The target was the protein component of bacterial ribonuclease P.

Target sequence: MLTHRHRFHGHGSLRYLYQNGDAVRSRLMTVKYIANPRRKHSRFAVVISKKVLKSAVRRNRVRRRVYEVIRAELPMLKDNHDIALIIVTADFLHMEYKSIQNEVKRLFSQANLYK

Starting minibinder sequence: QFYASKKAYEMGYIIDNKANDIIEEAGDRSEEIIKKAAEIVSAFDSMMSKSGEDPEKIFSEGARKLKELNEELKKLLAQ

Co-folded model of the target and the binder:
């Protein structure tokens, strides 16, 4: 998991992001994002529905792998954004870490989330 | 799924912002205050998902959670 400053605490801001944020998409995931100047730091959520992966254990494994990529990218990412990574395929379960990393980096670049 | 009515949504957003203001102000000074503020907002969200959007309940639970958050802020400011 990320440190407290980079997590959503409560569902209010996340719901606001879903309703008002911009999106970039691939076959593997959607990244929703919005500038949030009220917050000093960017916040991230990795979202996987039971519709995509029924097993909670498997959902947590994919979540953990994606959070590791986000953690590695944090020093290069802008602050003051709310960001949700919505996983839309089970393919992440068996993808190599490098492939997950490349996909996340590509979408973050498309969303203009790098400094 | 999070909130079904405008009032519940707005109260949740108010509580969310208050808790996160406290968390940012606390920084590295008090992990206990950070944990408590996060728990307070999570508890409100859980109660609202169960309560079915009764306006009286939204208001009373929201006011109670805001009072709890104010107590955490007082602790932080007393440091």
């Amino acid at each position: 998991m990320l440190t407290h400053r980079h997590r959503f605490h409560g569902h209010g801001s996340l719901r606001y992001l879903y309703q008002n944020g911009d999106a970039v998409r691939s076959r593997l995931m959607t990244v929703k994002y919005i500038a949030n100047p009220r917050r000093k730091h960017s916040r991230f959520a990795v979202v996987i529905s039971k519709k995509v992966l029924k097993s909670a254990v498997r959902r947590n494994r994919v979540r953990r792998r994606v959070y590791e990529v986000i953690r590695a990218e944090l020093p290069m990412l802008k602050d003051n954004h709310d960001i949700a990574l919505i996983i839309v395929t089970a393919d992440f379960l068996h993808m190599e870490y490098k492939s997950i990393q490349n996909e996340v980096k590509r979408l973050f670049s498309q969303a203009n989330l790098y400094k | 799924q999070f909130y079904a009515s405008k009032k519940a949504y707005e109260m949740g957003y108010i509580i969310d912002n208050k808790a996160n203001d406290i968390i940012e102000e606390a920084g590295d000074r008090s992990e206990e205050i950070i944990k408590k503020a996060a728990e307070i907002v999570s508890a409100f969200d859980s109660m609202m998902s169960k309560s079915g959007e009764d306006p009286e309940k939204i208001f009373s639970e929201g006011a109670r959670k805001l009072k709890e958050l104010n107590e955490e802020l007082k602790k932080l400011l007393a440091q």

Every structure and every change in binding described here was predicted by computation, not measured.

The first variant made three changes to the binder: F to S at position 2, N to E at position 20, and A to H at position 38. It was far inferior by the score to the starting design, our baseline. Originally, binder F2 rested against the target's H11, R15 and Y18. Binder N20, in the first helix, hydrogen-bonded to the backbone of target H9, and binder A38, in the second, touched that same histidine. The variant could not be placed reliably on the target, and no single change could be blamed.

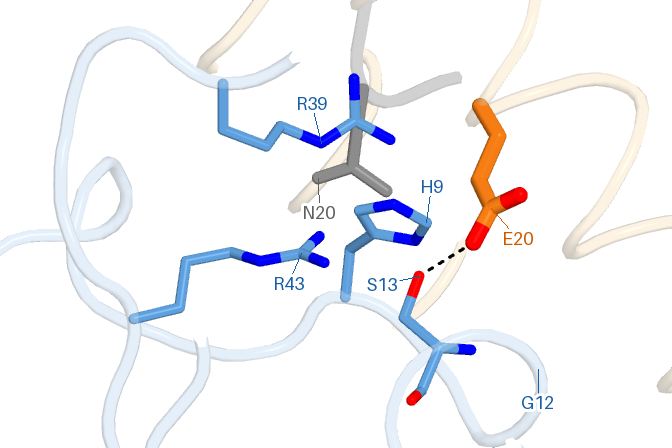
N to E at position 20, with the old side chain in gray, the new one in orange, and target H9, G12, S13, R39 and R43 in blue. Here and below, any dashes link polar atoms that lie close in one sampled model; the discussion ignores those that don't recur across predictions.

Next, from the same baseline, came N to E at position 20, I to L at position 23, and E to D at position 24. Together they were expected to hurt badly. Binder I23 had lain against target H9, while binder E24 had formed a salt bridge with target R39 and a hydrogen bond to the backbone of target K40. No dependable complex emerged. Both variants so far shared glutamate at position 20, which made it a suspect, though neither isolated it.

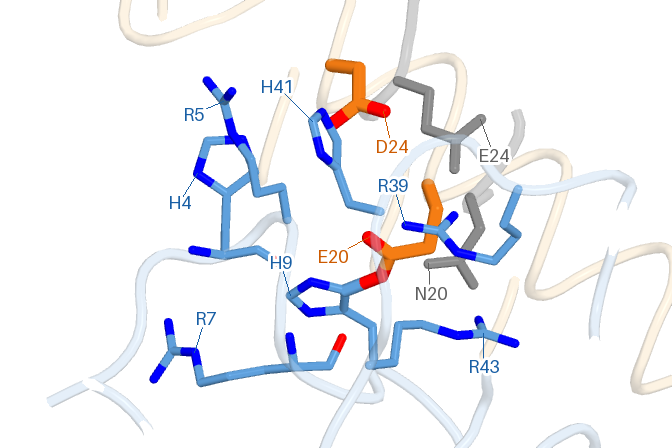
N to E at position 20 and E to D at position 24, with target residues including H9, R39 and R43.

A single change, D to T at position 16, was also far inferior by the score. From the first helix, the aspartate had touched target G12 and hydrogen-bonded to both the backbone and the side chain of target S13. With threonine, the binder's placement became uncertain. Plausibly, a short, branched, neutral side chain could not replace a carboxylate as a hydrogen-bond acceptor there.

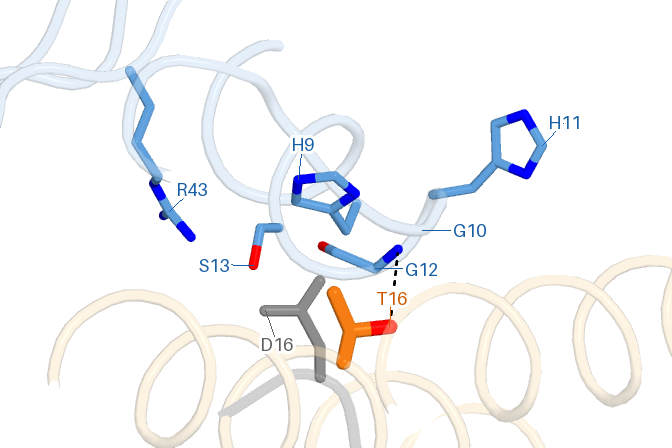
D to T at position 16, beside the target's H9 through S13 and R43.

Changing N to F at position 20 was expected to hurt a great deal. Besides its bond to target H9, the asparagine had leaned on target R39 and hydrogen-bonded to it through its own backbone. Phenylalanine is bulkier, with no polar group on its side chain, and it may have fitted poorly among this baseline's neighboring residues. The modelled complex was too uncertain to say.

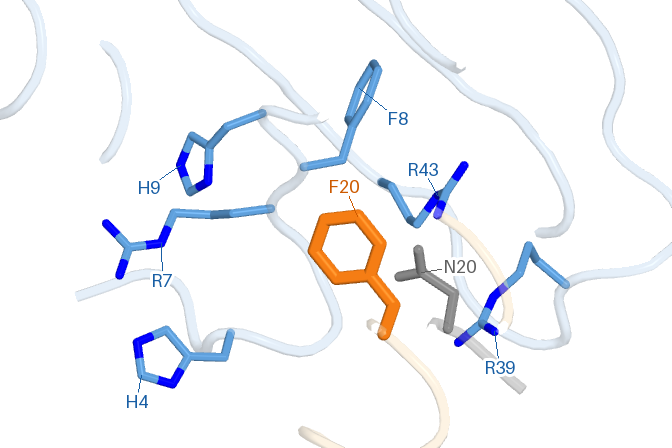
N to F at position 20, with target residues including H9, R39 and R43.

Then came A to I at position 38, which was superior by the score and became the baseline. Both residues sat against target H9, and elsewhere binder Y13 lost its contact with target G12. With no new partner to explain the gain, one reasonable inference was that the larger hydrophobic side chain covered the histidine ring better than a methyl group had.

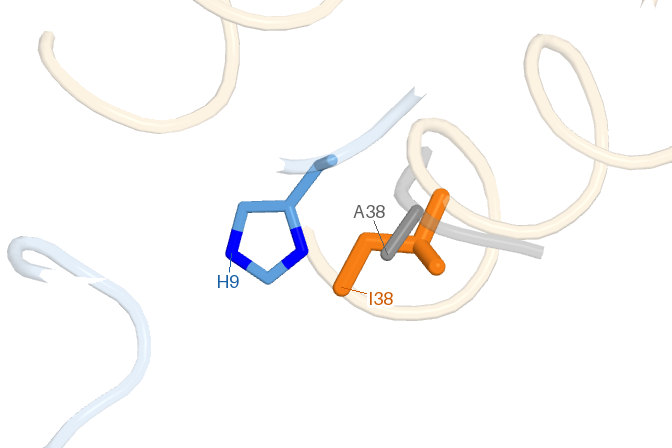
A to I at position 38, next to target H9.

With I38 in place, E to A at position 24 proved far inferior by the score. The glutamate had reached the target loop carrying R39 and K40, pairing with the arginine and bonding to the lysine's backbone. Alanine's side chain could do neither, and the prediction found no convincing arrangement. This positively charged loop appeared to favor an acidic partner.

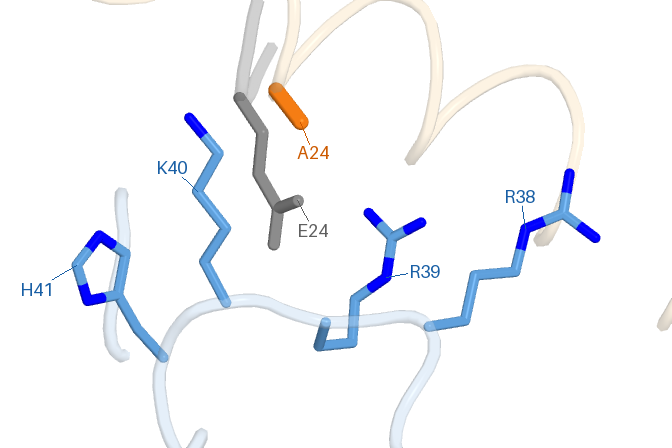
E to A at position 24, with the variant overlaid on the baseline's pose near target R38, R39, K40 and H41.

The next variant changed I to L at position 38, and it was expected to hurt severely. Isoleucine had nestled against target H9, whereas leucine left no trustworthy interface to inspect. The two have the same size, but isoleucine branches closer to the backbone. Since even alanine had supported a complex, shape probably mattered here more than hydrophobic bulk alone.

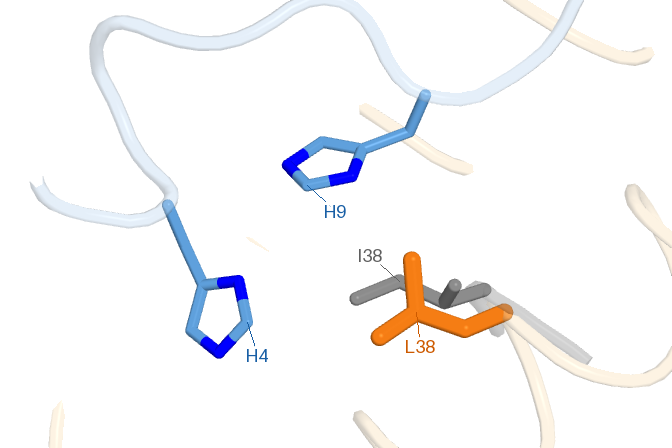
I to L at position 38, with target H4 and H9.

Changing E to D at position 24, this time alone, was expected to help, and D24 joined I38 in the baseline. Aspartate kept the salt bridge to target R39, although in this model it gave up the packing against target R39 and K40 and the bond to the K40 backbone. Those losses did not explain an improvement. Taken with the alanine result, they suggested that charge was the important feature, perhaps better held by a shorter, less flexible side chain.

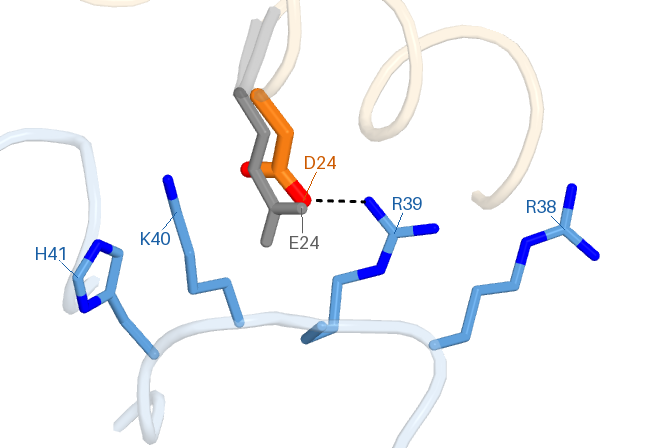
E to D at position 24, with target R38, R39, K40 and H41.

At the binder's amino terminus, Q to Y at position 1 came out far inferior by the score. Neither residue made lasting contact with the target. Binder V41, in the second helix, lost its contact with target G10, but the contacts offered no clear link between that loss and the change.

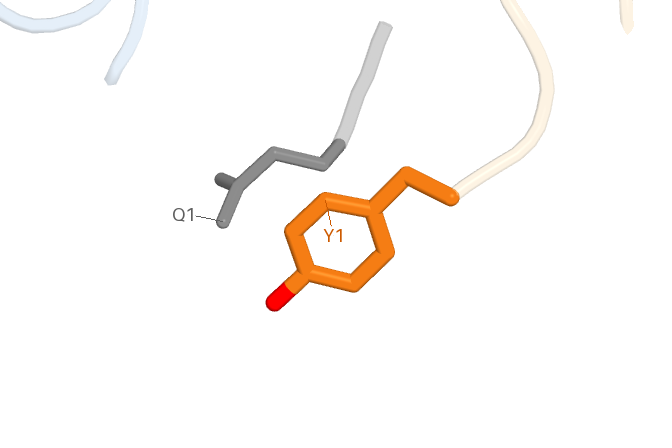
Q to Y at position 1, with the old binder overlaid on the new pose and no target residue near enough to draw.

Another variant combined F to E at position 2, Y to F at position 9, and D to Y at position 16. By the score, it was far inferior. Binder F2 had only grazed target R15 in this baseline, and glutamate found no steady partner. At position 9, phenylalanine still met target R15, but lost the tyrosine's packing against target Y16 and Q19 and its hydrogen bond to Q19.

The new tyrosine at position 16 still touched target G10, G12 and S13, but made none of the aspartate's hydrogen bonds. Elsewhere, the bond from binder N20 to target H9 disappeared along with some packing, while binder I23 picked up target H4. Losing the carboxylate at position 16 was a likely contributor, given the threonine result, though the three effects could not be separated.

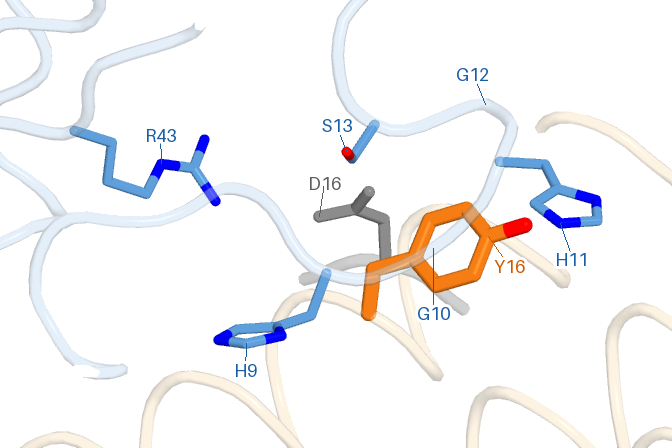
D to Y at position 16, with the target's H9 through S13 and R43.

In the loop after the binder's first helix, R to K at position 29 was expected to hurt. The positive charge remained, and neither side chain engaged the target consistently. Binder N20 stopped packing against target R39, so the effect may have been indirect.

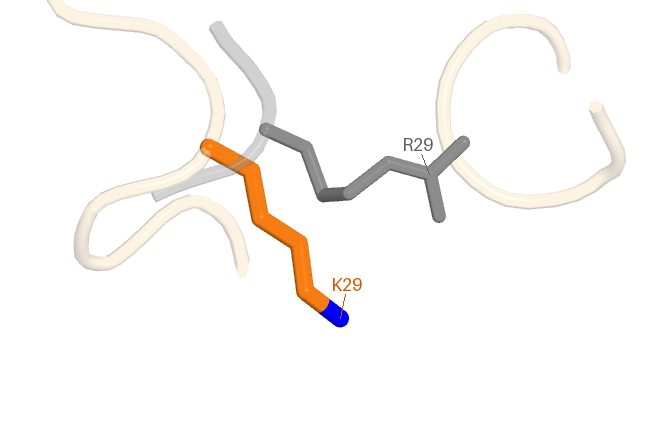
R to K at position 29, with no target residue close enough to show.

Three changes in the first helix followed: G to A at position 12, D to E at position 16, and N to F at position 20. This variant was superior by the score, and all three entered the baseline. Binder A12, like the glycine before it, only brushed the target's G12. Binder E16 kept the aspartate's hydrogen bonds to target G12 and S13, added one to the backbone of target H11, and now touched target H9. Binder F20 traded the asparagine's hydrogen bonds for packing among target R5, H9, R39 and R43, a setting that can suit an aromatic ring because arginine and histidine offer flat faces to stack against.

Meanwhile, binder F2, Y3 and Y9 all gained contact with target H11. Binder Y9 lost its hydrogen bond to target Q19, and binder I23 and V41 let go of target H9 and G10, respectively. Remember that phenylalanine at position 20 had been far inferior alone in the starting design. Its effect therefore seemed to depend on its company, whether the two accompanying changes or the earlier I38 and D24, and no one change could take the credit.

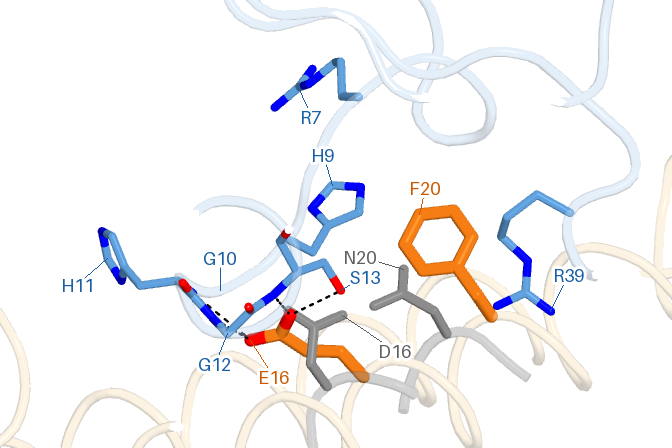
D to E at position 16 and N to F at position 20, with target R7, H9 through S13, and R39.

Against this new baseline, N to V at position 17 was expected to hurt greatly. The asparagine had rested on target R38 and hydrogen-bonded to target R39. With valine, no clear binding mode was predicted. Its side chain cannot accept a hydrogen bond, which was probably a drawback beside these arginines.

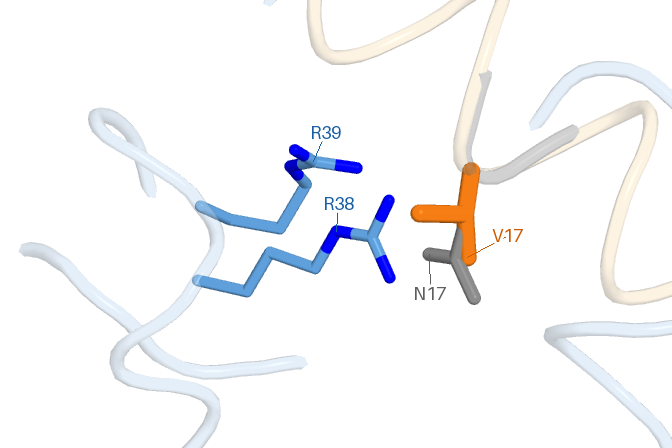
N to V at position 17, with the variant superimposed on the baseline's pose beside target R38 and R39.

Over in the third helix, R to K at position 64 was far inferior by the score. The arginine had made no regular contact with the target, yet with lysine the binder could no longer be positioned with confidence. The contacts left this result unexplained.

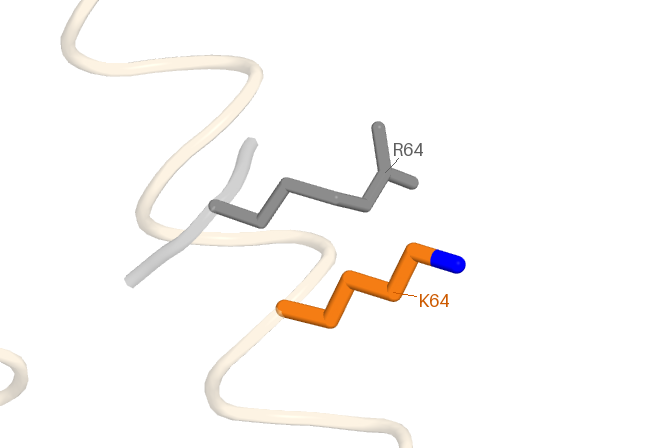
R to K at position 64, with the variant overlaid on the baseline's pose and no target residue within drawing range.

The combination of Q to H at position 1, K to M at position 18, and E to K at position 32 was expected to hurt heavily. Binder Q1 and E32 had had no stable target partners, and binder K18 had merely skimmed target R38. The variant gave no reliable complex, and such sparse contacts did not reveal which change was responsible.

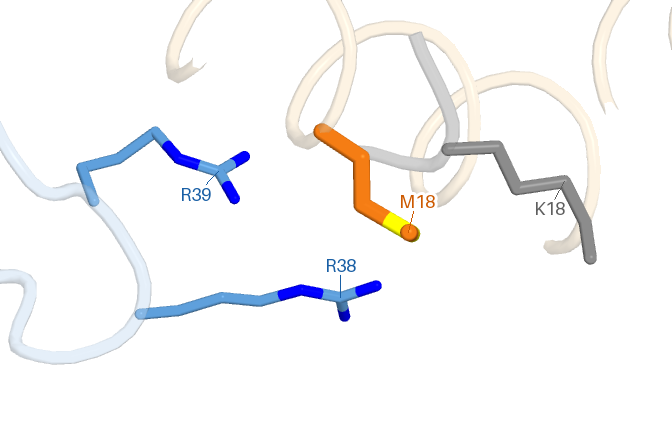
K to M at position 18, with the variant set onto the baseline's pose near target R38 and R39.

Changing Y to M at position 13 gave a variant far inferior by the score. The tyrosine had stretched from the binder's first helix across target G12, S13 and Y16, and without it the docking was uncertain. A flexible methionine presumably covered that patch of target helix less well than a broad, rigid ring.

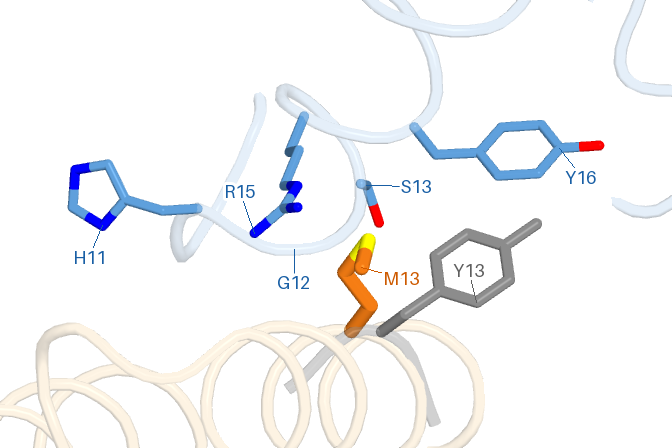
Y to M at position 13, with the variant overlaid on the baseline's pose beside target H11, G12, S13, R15 and Y16.

The best design was therefore the one carrying A12, E16, F20, D24 and I38. It was far superior to the starting design by the score, and its interface was predicted with confidence.

Final sequence: QFYASKKAYEMAYIIENKAFDIIDEAGDRSEEIIKKAIEIVSAFDSMMSKSGEDPEKIFSEGARKLKELNEELKKLLAQ

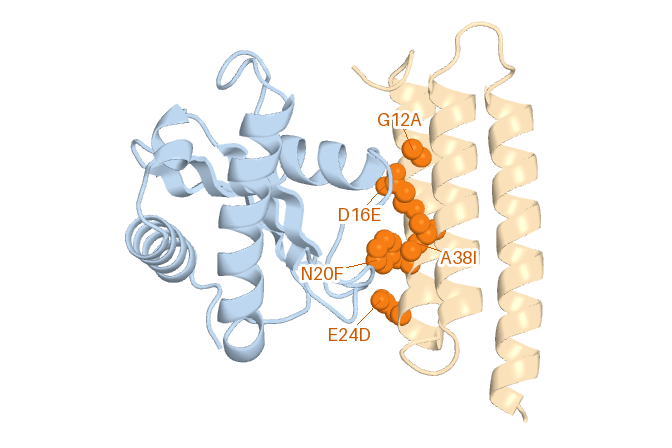
The whole final complex, with the target in pale blue, the binder in pale orange, and side chains that differ from the start as orange spheres.

So what did this target want from a binder? Along the target's H9 to S13 stretch, the predictions favored a carboxylate at binder position 16 to collect backbone hydrogen bonds, flanked by tyrosine at 13 and isoleucine at 38. Phenylalanine at 20, lying among the target's H9 and nearby arginines, was favored only alongside the other retained changes. In the final model, binder F2, Y3, Y9 and D45 also gathered around target H11, and binder V41 met target H9, though none was tested alone.

Facing the target's basic R38 to K40 loop, the predictions favored polar and acidic residues: asparagine at binder position 17 and an acid at 24, preferably aspartate, which in the final model also reached the backbone of target K40. Binder D21 formed salt bridges with target R38 and R39, and binder D28 with target R5, though neither was varied.

The predictions argued against removing the acids at binder positions 16 and 24, and against methionine at 13, valine at 17 or leucine at 38. They also favored caution away from the interface, where even exchanging arginine for lysine was expected to hurt.